Designing an antibody Fv against a DUF1922 protein

The target is a DUF1922 domain-containing protein from a Candidatus Bathyarchaeota archaeon.

Target sequence: MVSNRRRGFIIVRCPYCSNLSIAKISYRSRSCSFCGRRFTISQATIVKYADDARMASEIVRSLKKRLRV

Starting Fv: VH: QVQLQQSGAELMKPGASVKISCKATGYTFTDYYMEWVKQRPGHGLEWIGEIDPDDGDTHYNEKFKGKATFTADKSSNTAYMQLSSLTSEDSAVYYCARHRPYGFPLTFYWGQGTSVTVSS VL: DIKMTQSPSSMYASLGERVTITCKASQDIYNNLNWFQQKPGKSPKTLIYRASNLKDGVPSRFSGSGSGQDYSLTISSLEYEDMGIYYCLQLLKYPRTFGSGTKLEIK

Modelled complex:
């Protein structure tokens, strides 16, 4: 069993603005939540895995707090 | 001033385990990922993996799964890497480096390195 | 894994010379590339992040360029303090992978 959590959702870094976006693992592409530009998941760095949407939202909030410092 | 202070040099025998520490000062320890990197003499740099000290989440290079284990102690602002079942192939300088894989800047800040020598 | 092919492996150059070091990735890495300098006996230092962004405190004679699979680090006018080994690192995919390094020596 792989130690990484790969179920459901991922938090990715937008390849254009470096801000965070949430995607389902099944997505091929999405629009950045911050800059609006569309990117494929294959061009984005994965920052964390999340089991479900609620966990993904909590993780993004936590990661965004780190940017303020 | 950001500083990553690593533990001192280790002289080890084959089959033993060693634990390298990386103490962070000058920034909030849980705000950044900690990277671990191997450098053998005369060879390049090789990424071992990373840990998020905030929640303990890890990513390992497949080549080092079973060899390296990362932990982080928030109370002491210290990250650790344990290397098990040492062989001469594990003789190297090991670096910790602070990194954040999102936002700006996307840079590394490096510790001073820890030399591990495994006599065979 | 993304393979980083760095060249040259070593080089000699004169003071004041323009120096260029290259890294080629085995696939598009979308500018997710950092450059590092390592002086003898020292830990690496970041020079460039995201292919072309100069880290604060790094001399302006250093610059990074490239896109897709092909990236370069340029030193516009070589100085004695620039001797060392230079590495690229791709940060797009796990595992993160370094180039093999370029040893730069000054005559």
């Amino acid at each position: 069993m792989v130690s990484n959590r790969r179920r459901g959702f991922i938090i990715v870094r937008c390849p254009y603005c470096s801000n965070l976006s949430i995607a389902k693992i099944s997505y091929r592409s999405r629009s950045c939540s911050f800059c609006g530009r569309r990117f494929t998941i294959s061009q984005a760095t994965i920052v964390k895995y999340a089991d479900d949407a609620r966990m993904a939202s909590e993780i993004v909030r936590s990661l965004k707090k780190r940017l303020r410092v | 001033q950001v500083q990553l202070q690593q533990s001192g040099a280790e002289l080890m025998k084959p089959g033993a385990s060693v634990k390298i520490s990386c103490k962070a000062t000058g920034y909030t320890f849980t705000d950044y990922y900690m990277e671990w990197v191997k450098q053998r003499p005369g060879h390049g740099l090789e990424w071992i993996g990373e840990i998020d000290p905030d929640d303990g989440d890890t990513h390992y290079n497949e080549k080092f799964k079973g060899k390296a284990t990362f932990t982080a102690d928030k109370s002491s602002n210290t990250a650790y890497m344990q290397l098990s079942s040492l062989t001469s192939e594990d003789s190297a300088v090991y670096y910790c480096a602070r990194h954040r894989p999102y936002g700006f800047p996307l840079t590394f800040y490096w510790g001073q390195g820890t030399s591990v020598t495994v006599s065979s | 894994d993304i393979k980083m092919t760095q060249s040259p492996s070593s080089m000699y150059a004169s003071l004041g010379e323009r120096v260029t070091i290259t890294c080629k990735a085995s696939q598009d890495i979308y500018n997710n590339l950092n450059w590092f300098q390592q002086k003898p006996g020292k830990s690496p230092k970041t020079l460039i992040y995201r292919a072309s962004n100069l880290k604060d405190g790094v001399p302006s004679r250093f610059s990074g360029s490239g896109s897709g699979q092909d990236y370069s680090l340029t030193i516009s006018s070589l100085e004695y303090e620039d001797m060392g080994i230079y590495y690229c690192l791709q940060l797009l995919k796990y595992p993160r992978t370094f180039g093999s390094g370029t040893k730069l020596e000054i005559k």

The site combines strand and loop residues around R13–L20 and S42–K48 with a helical face carrying I59, L63, R66 and L67. It offers positive charges, hydrophobic side chains and exposed backbone.

Binder residues are marked HC (heavy chain) or LC (light chain), and unmarked residues belong to the target. Numbering runs sequentially along each chain and follows no antibody scheme. Every structure and binding effect described here is computed, not measured.

1. The first candidate pairs HC D31E with HC Y33I in CDR-H1. In the starting design, which is the first parent, HC D31 rests against R66 and HC Y33 hydrogen-bonds to the V47 backbone. The pair ranks far worse, and no reliable pose emerges. Isoleucine cannot supply the tyrosine's hydrogen bond, which may matter, but the two mutations cannot be judged separately.

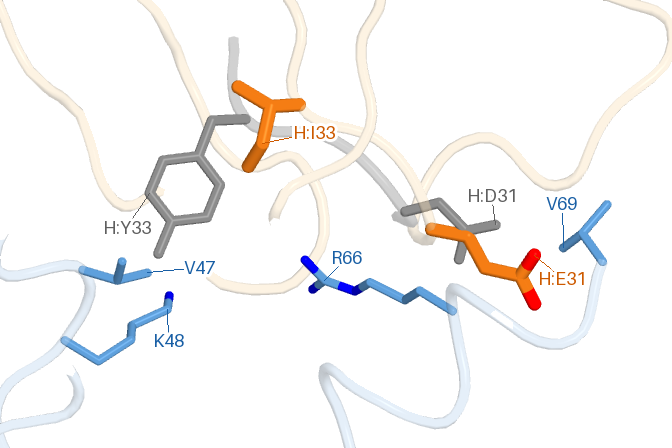
HC D31E and HC Y33I near V47, K48 and R66, with old side chains gray, new ones orange and target residues blue. In every panel, a dashed line is a polar contact in that particular model; the description keeps to bonds found in a majority of the models.

2. HC Y102I changes a CDR-H3 tyrosine that lies against R13, L20, V47, L63 and L67 and hydrogen-bonds to the L63 backbone. Predicted binding is reduced. Isoleucine keeps the leucine contacts but loses the rest, and the backbone bond between HC G103 and S18 also goes, although the light chain gains some contacts. The pocket probably needs the tyrosine's reach and hydroxyl as well as its hydrophobic surface.

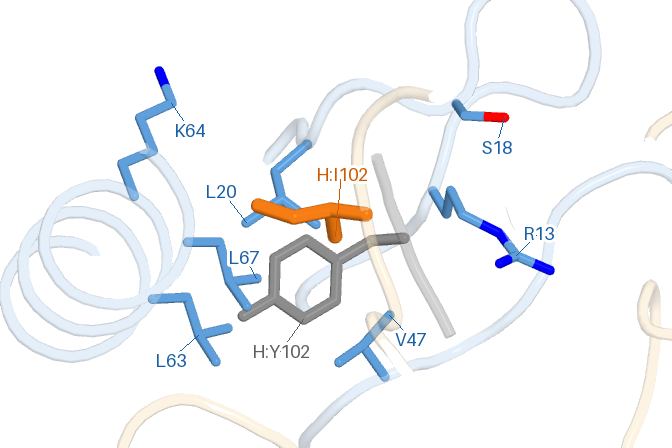
HC Y102I among R13, L20, V47, L63 and L67.

3. HC D31N removes the charge from the aspartate resting against R66. Predicted binding is essentially unchanged, and the parent stays. Asparagine touches R66 too, suggesting that charge matters little here. Elsewhere, HC Y102 loses its bond to L63, so that bond alone is unlikely to explain candidate 2.

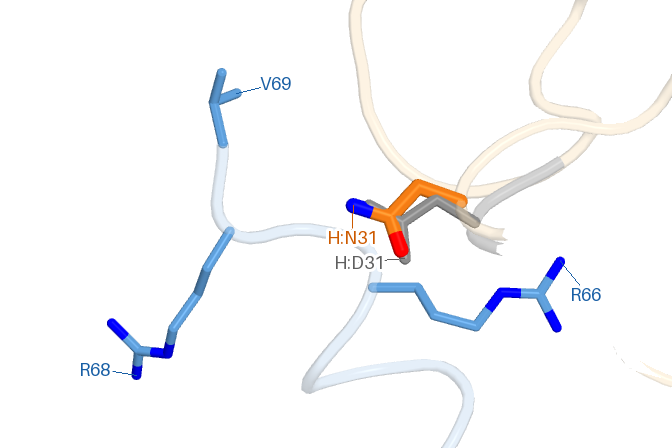
HC D31N beside R66, R68 and V69.

4. LC Y94F takes the hydroxyl off a CDR-L3 residue that only grazes I46. This candidate ranks better and becomes the parent. Phenylalanine touches I46 just as lightly, while HC R100 gains a hydrogen bond to the R68 backbone and HC P101 loses its backbone bond to R13. These contacts do not clearly explain the gain.

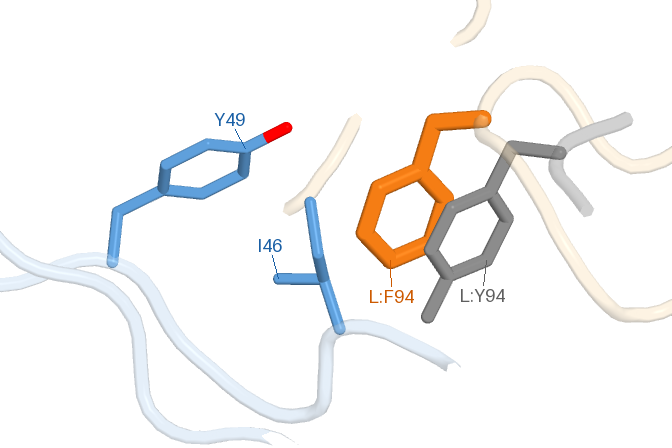
LC Y94F near I46 and Y49.

5. HC L106Y comes with LC Y30R. In the parent, the CDR-H3 leucine contacts R13 and the CDR-L1 tyrosine contacts Q43. Predicted binding is greatly reduced, and the complex cannot be modelled with confidence. An added arginine may be unwelcome on this positively charged target, though the larger ring at HC 106 could also be responsible.

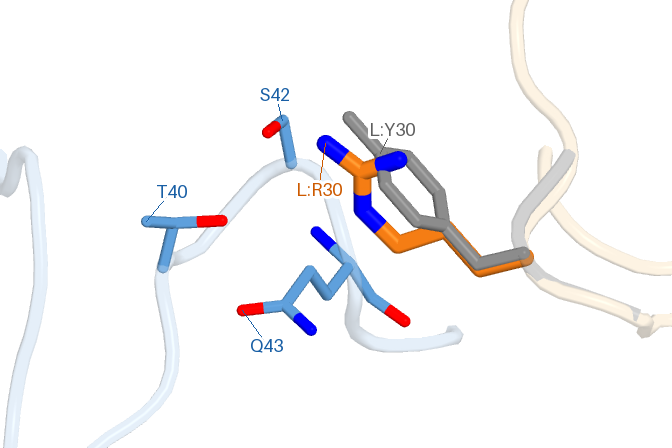
LC Y30R laid onto the parent's pose, near T40, S42 and Q43.

6. HC D55Y replaces a CDR-H2 aspartate that forms a salt bridge with K48, and LC F94H replaces the ring grazing I46. Predicted binding improves, and both mutations pass into the new parent. HC Y55 lies against K48 and I59, while LC H94 only brushes T45 and I46. Among other shifts, HC Y33 gains a hydrogen bond to K48. With other CDR-H2 aspartates available to pair with K48, trading one charge for hydrophobic contact plausibly helps, but neither mutation is tested alone.

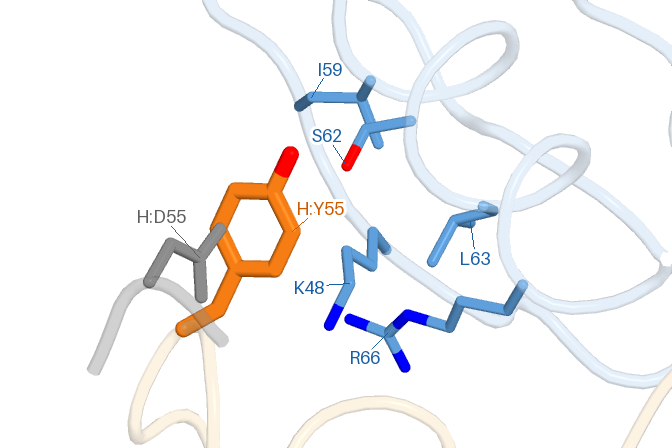
HC D55Y with K48, I59, S62, L63 and R66.

7. HC L106Y is now tried by itself, in a parent where the leucine has no stable target contact. It ranks far worse. The pose shifts, leaving the tyrosine just brushing V69. New salt bridges form, but the one from HC D52 to R66 is lost, along with the bond from HC Y33 to K48. The ring seems hard to accommodate among this parent's side chains.

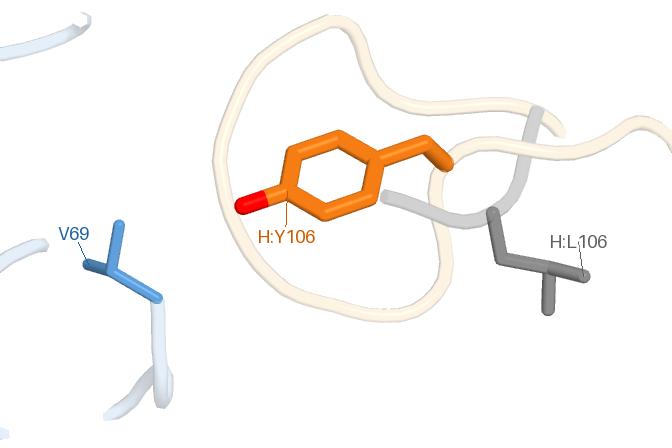
HC L106Y near V69, with the old binder laid onto the new pose.

8. This candidate combines HC Y102W and LC L92G. The tyrosine sits among R13, L20, L63 and L67, while the leucine touches P15 and Q43 and hydrogen-bonds through its backbone to T45. Predicted binding falls sharply, with no dependable pose. Tryptophan may overfill the pocket, and glycine may loosen CDR-L3; either could account for the result.

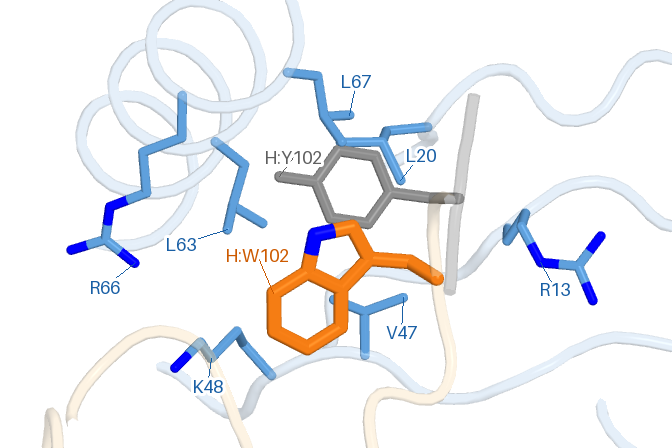
HC Y102W among R13, L20, V47, L63 and L67.

9. HC R100G removes a CDR-H3 side chain that leans on L67 and hydrogen-bonds to the R66 backbone. The candidate ranks far below the parent and cannot be placed reliably on the target. Likely causes are the lost grip on the helix and the extra flexibility glycine gives the loop.

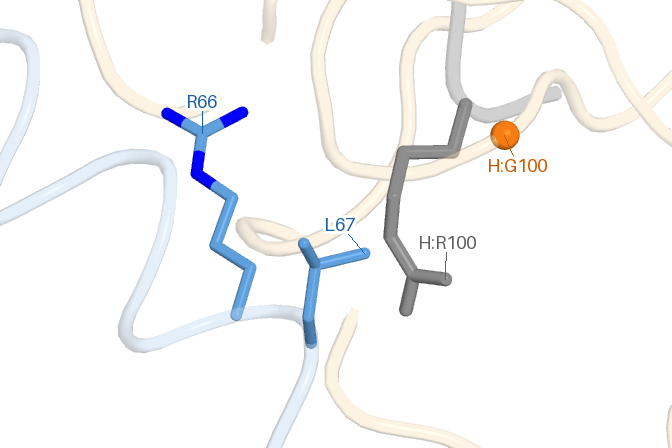
HC R100G laid onto the parent's pose, beside R66 and L67.

10. HC H59Y alters a residue in light contact with I46 and V47, and HC G103E alters one that bonds backbone to backbone with S18. Together they greatly reduce predicted binding and leave the pose uncertain. Glycine may allow a close approach or a backbone shape that glutamate cannot, although a cost from HC H59Y is also possible.

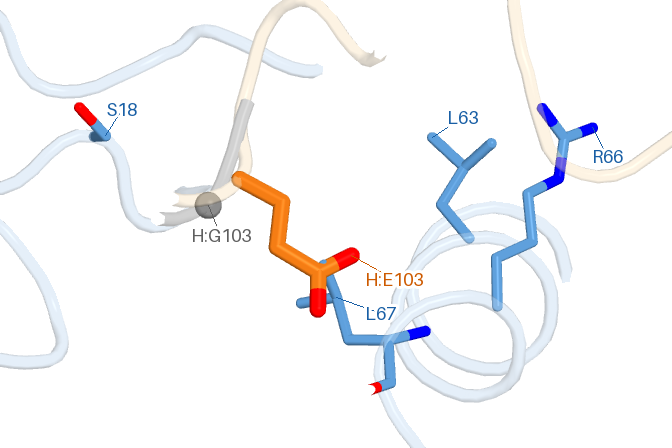
HC G103E laid onto the parent's pose, with S18, L63, R66 and L67.

11. HC T30I is paired with LC R50T. The threonine's backbone bonds to R66, while the CDR-L2 arginine hydrogen-bonds to S18 and the Y16 backbone and sits near the like-charged R13. The result ranks far worse. HC I30 scarcely reaches R66, LC T50 makes no lasting contact, and HC Y33 loses its bond to K48. Any relief of repulsion appears to be outweighed by the hydrogen bonds lost across the pair.

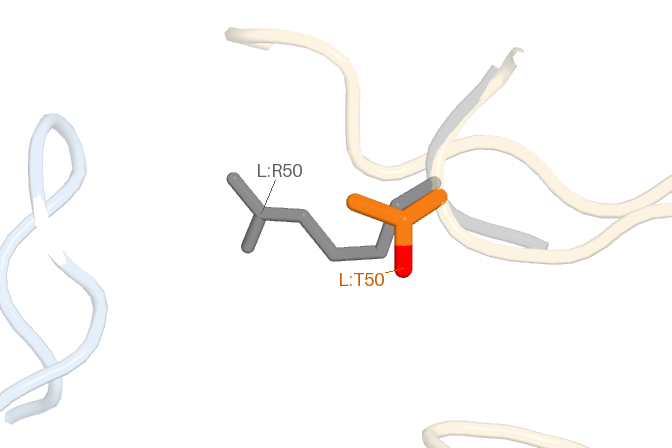
LC R50T with the old binder laid onto the new pose and no target residue close enough to draw.

12. LC L92H changes the leucine that touches P15 and Q43 and bonds through its backbone to T45. Predicted binding is reduced. Histidine keeps Q43 and bonds to the S42 backbone, but the P15 contact and T45 bonds disappear, as does the bond from LC N32 to P15. Leucine probably helps seat the loop, showing how a side chain can support backbone hydrogen bonds.

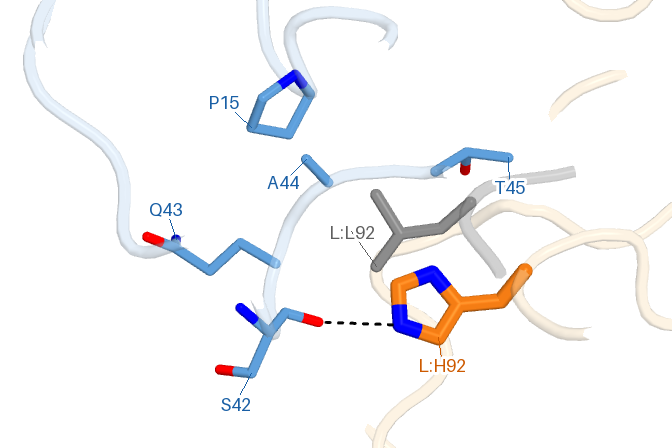
LC L92H with P15, S42, Q43 and T45.

13. HC P101Q replaces a proline whose backbone bonds to R13, and LC L92V shortens the leucine beside P15, Q43 and T45. This candidate ranks far worse and yields no trustworthy pose. Losing proline may relax CDR-H3, and valine may fall short of the leucine's contacts, but their shares are unknown.

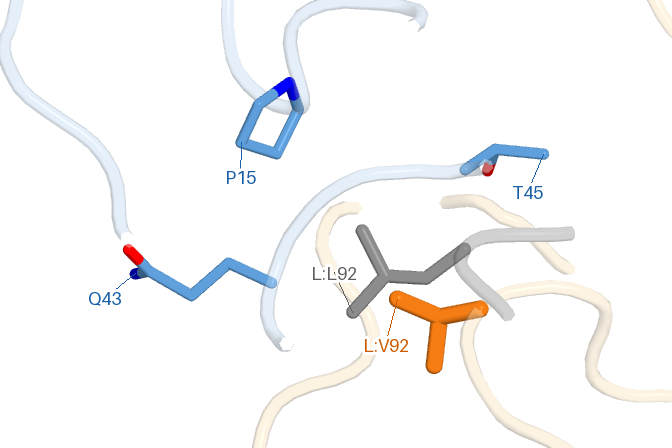
LC L92V near P15, Q43 and T45.

14. HC D31N returns alongside LC L91Y. The aspartate rests on R66, and the CDR-L3 leucine only skims R13 and T45. Predicted binding drops steeply, and the pose is unresolved. Because HC D31N is neutral in an earlier parent, suspicion falls on LC L91Y, whose ring may not fit.

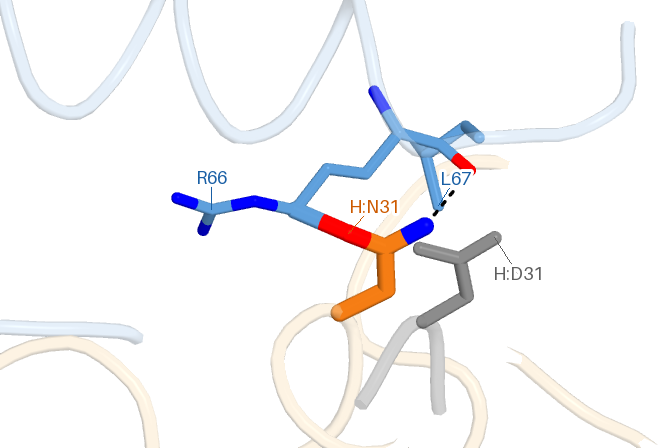
HC D31N beside R66 and L67.

15. HC L106Y is combined with LC R96W in CDR-L3. Neither parent residue holds a steady contact with the target. The candidate ranks better, and both mutations are kept. HC Y106 now lies against R13, and LC W96 against T45. Candidate 7 has the same parent and lacks only LC R96W, so that mutation makes the difference when the tyrosine is present. Tryptophan may help seat the tyrosine while removing a positive charge, but without LC R96W alone, the tyrosine's own value is unknown.

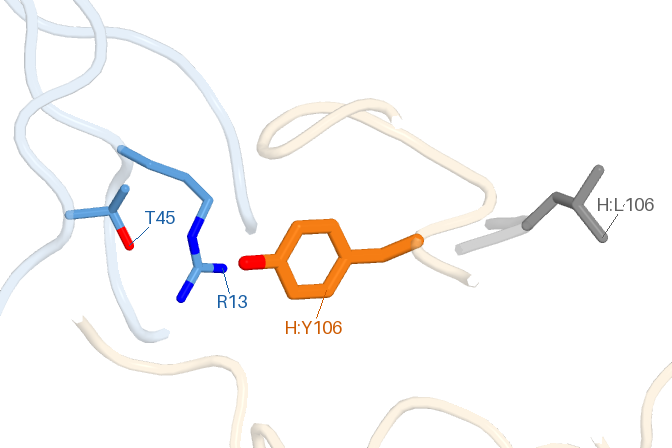
HC L106Y near R13 and T45, with the old binder laid onto the new pose.

Candidate 15 is the best design overall. It carries HC D55Y, HC L106Y, LC Y94H (by way of phenylalanine) and LC R96W, ranks far better than the start, and has a confidently predicted interface.

Final Fv: VH: QVQLQQSGAELMKPGASVKISCKATGYTFTDYYMEWVKQRPGHGLEWIGEIDPDYGDTHYNEKFKGKATFTADKSSNTAYMQLSSLTSEDSAVYYCARHRPYGFPYTFYWGQGTSVTVSS VL: DIKMTQSPSSMYASLGERVTITCKASQDIYNNLNWFQQKPGKSPKTLIYRASNLKDGVPSRFSGSGSGQDYSLTISSLEYEDMGIYYCLQLLKHPWTFGSGTKLEIK

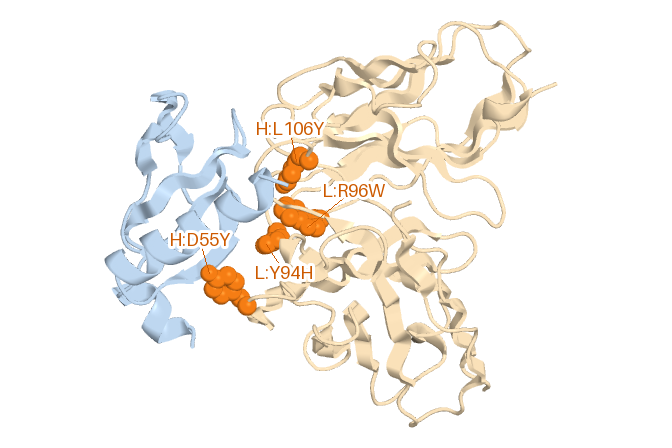
The final complex, with the target pale blue, the binder pale orange and side chains that differ from the start as orange spheres.

Against this target, the predictions favor acidic residues at HC 52, 54 and 57 facing K48 and R66, with tyrosines at HC 33 and 55 nearby. In CDR-H3 they favor arginine at HC 100 against L67 and tyrosine at HC 102 in the leucine-lined pocket, flanked by the original proline and glycine. On the light chain, they favor leucine at LC 92, with its backbone bonded to T45, and designs that retain LC Y30 and LC R50 near P15 and Y16. Tyrosine at HC 106 is favored only in the company of tryptophan at LC 96, while HC 31 tolerates asparagine and LC 94 accepts several rings.

The predictions argue most directly against isoleucine at HC 102, glycine at HC 100, histidine at LC 92 and HC L106Y alone. Paired mutations suggest, less firmly, avoiding extra bulk at HC 102, HC 103 and LC 91, and not giving up hydrogen bonds simply to remove a like charge.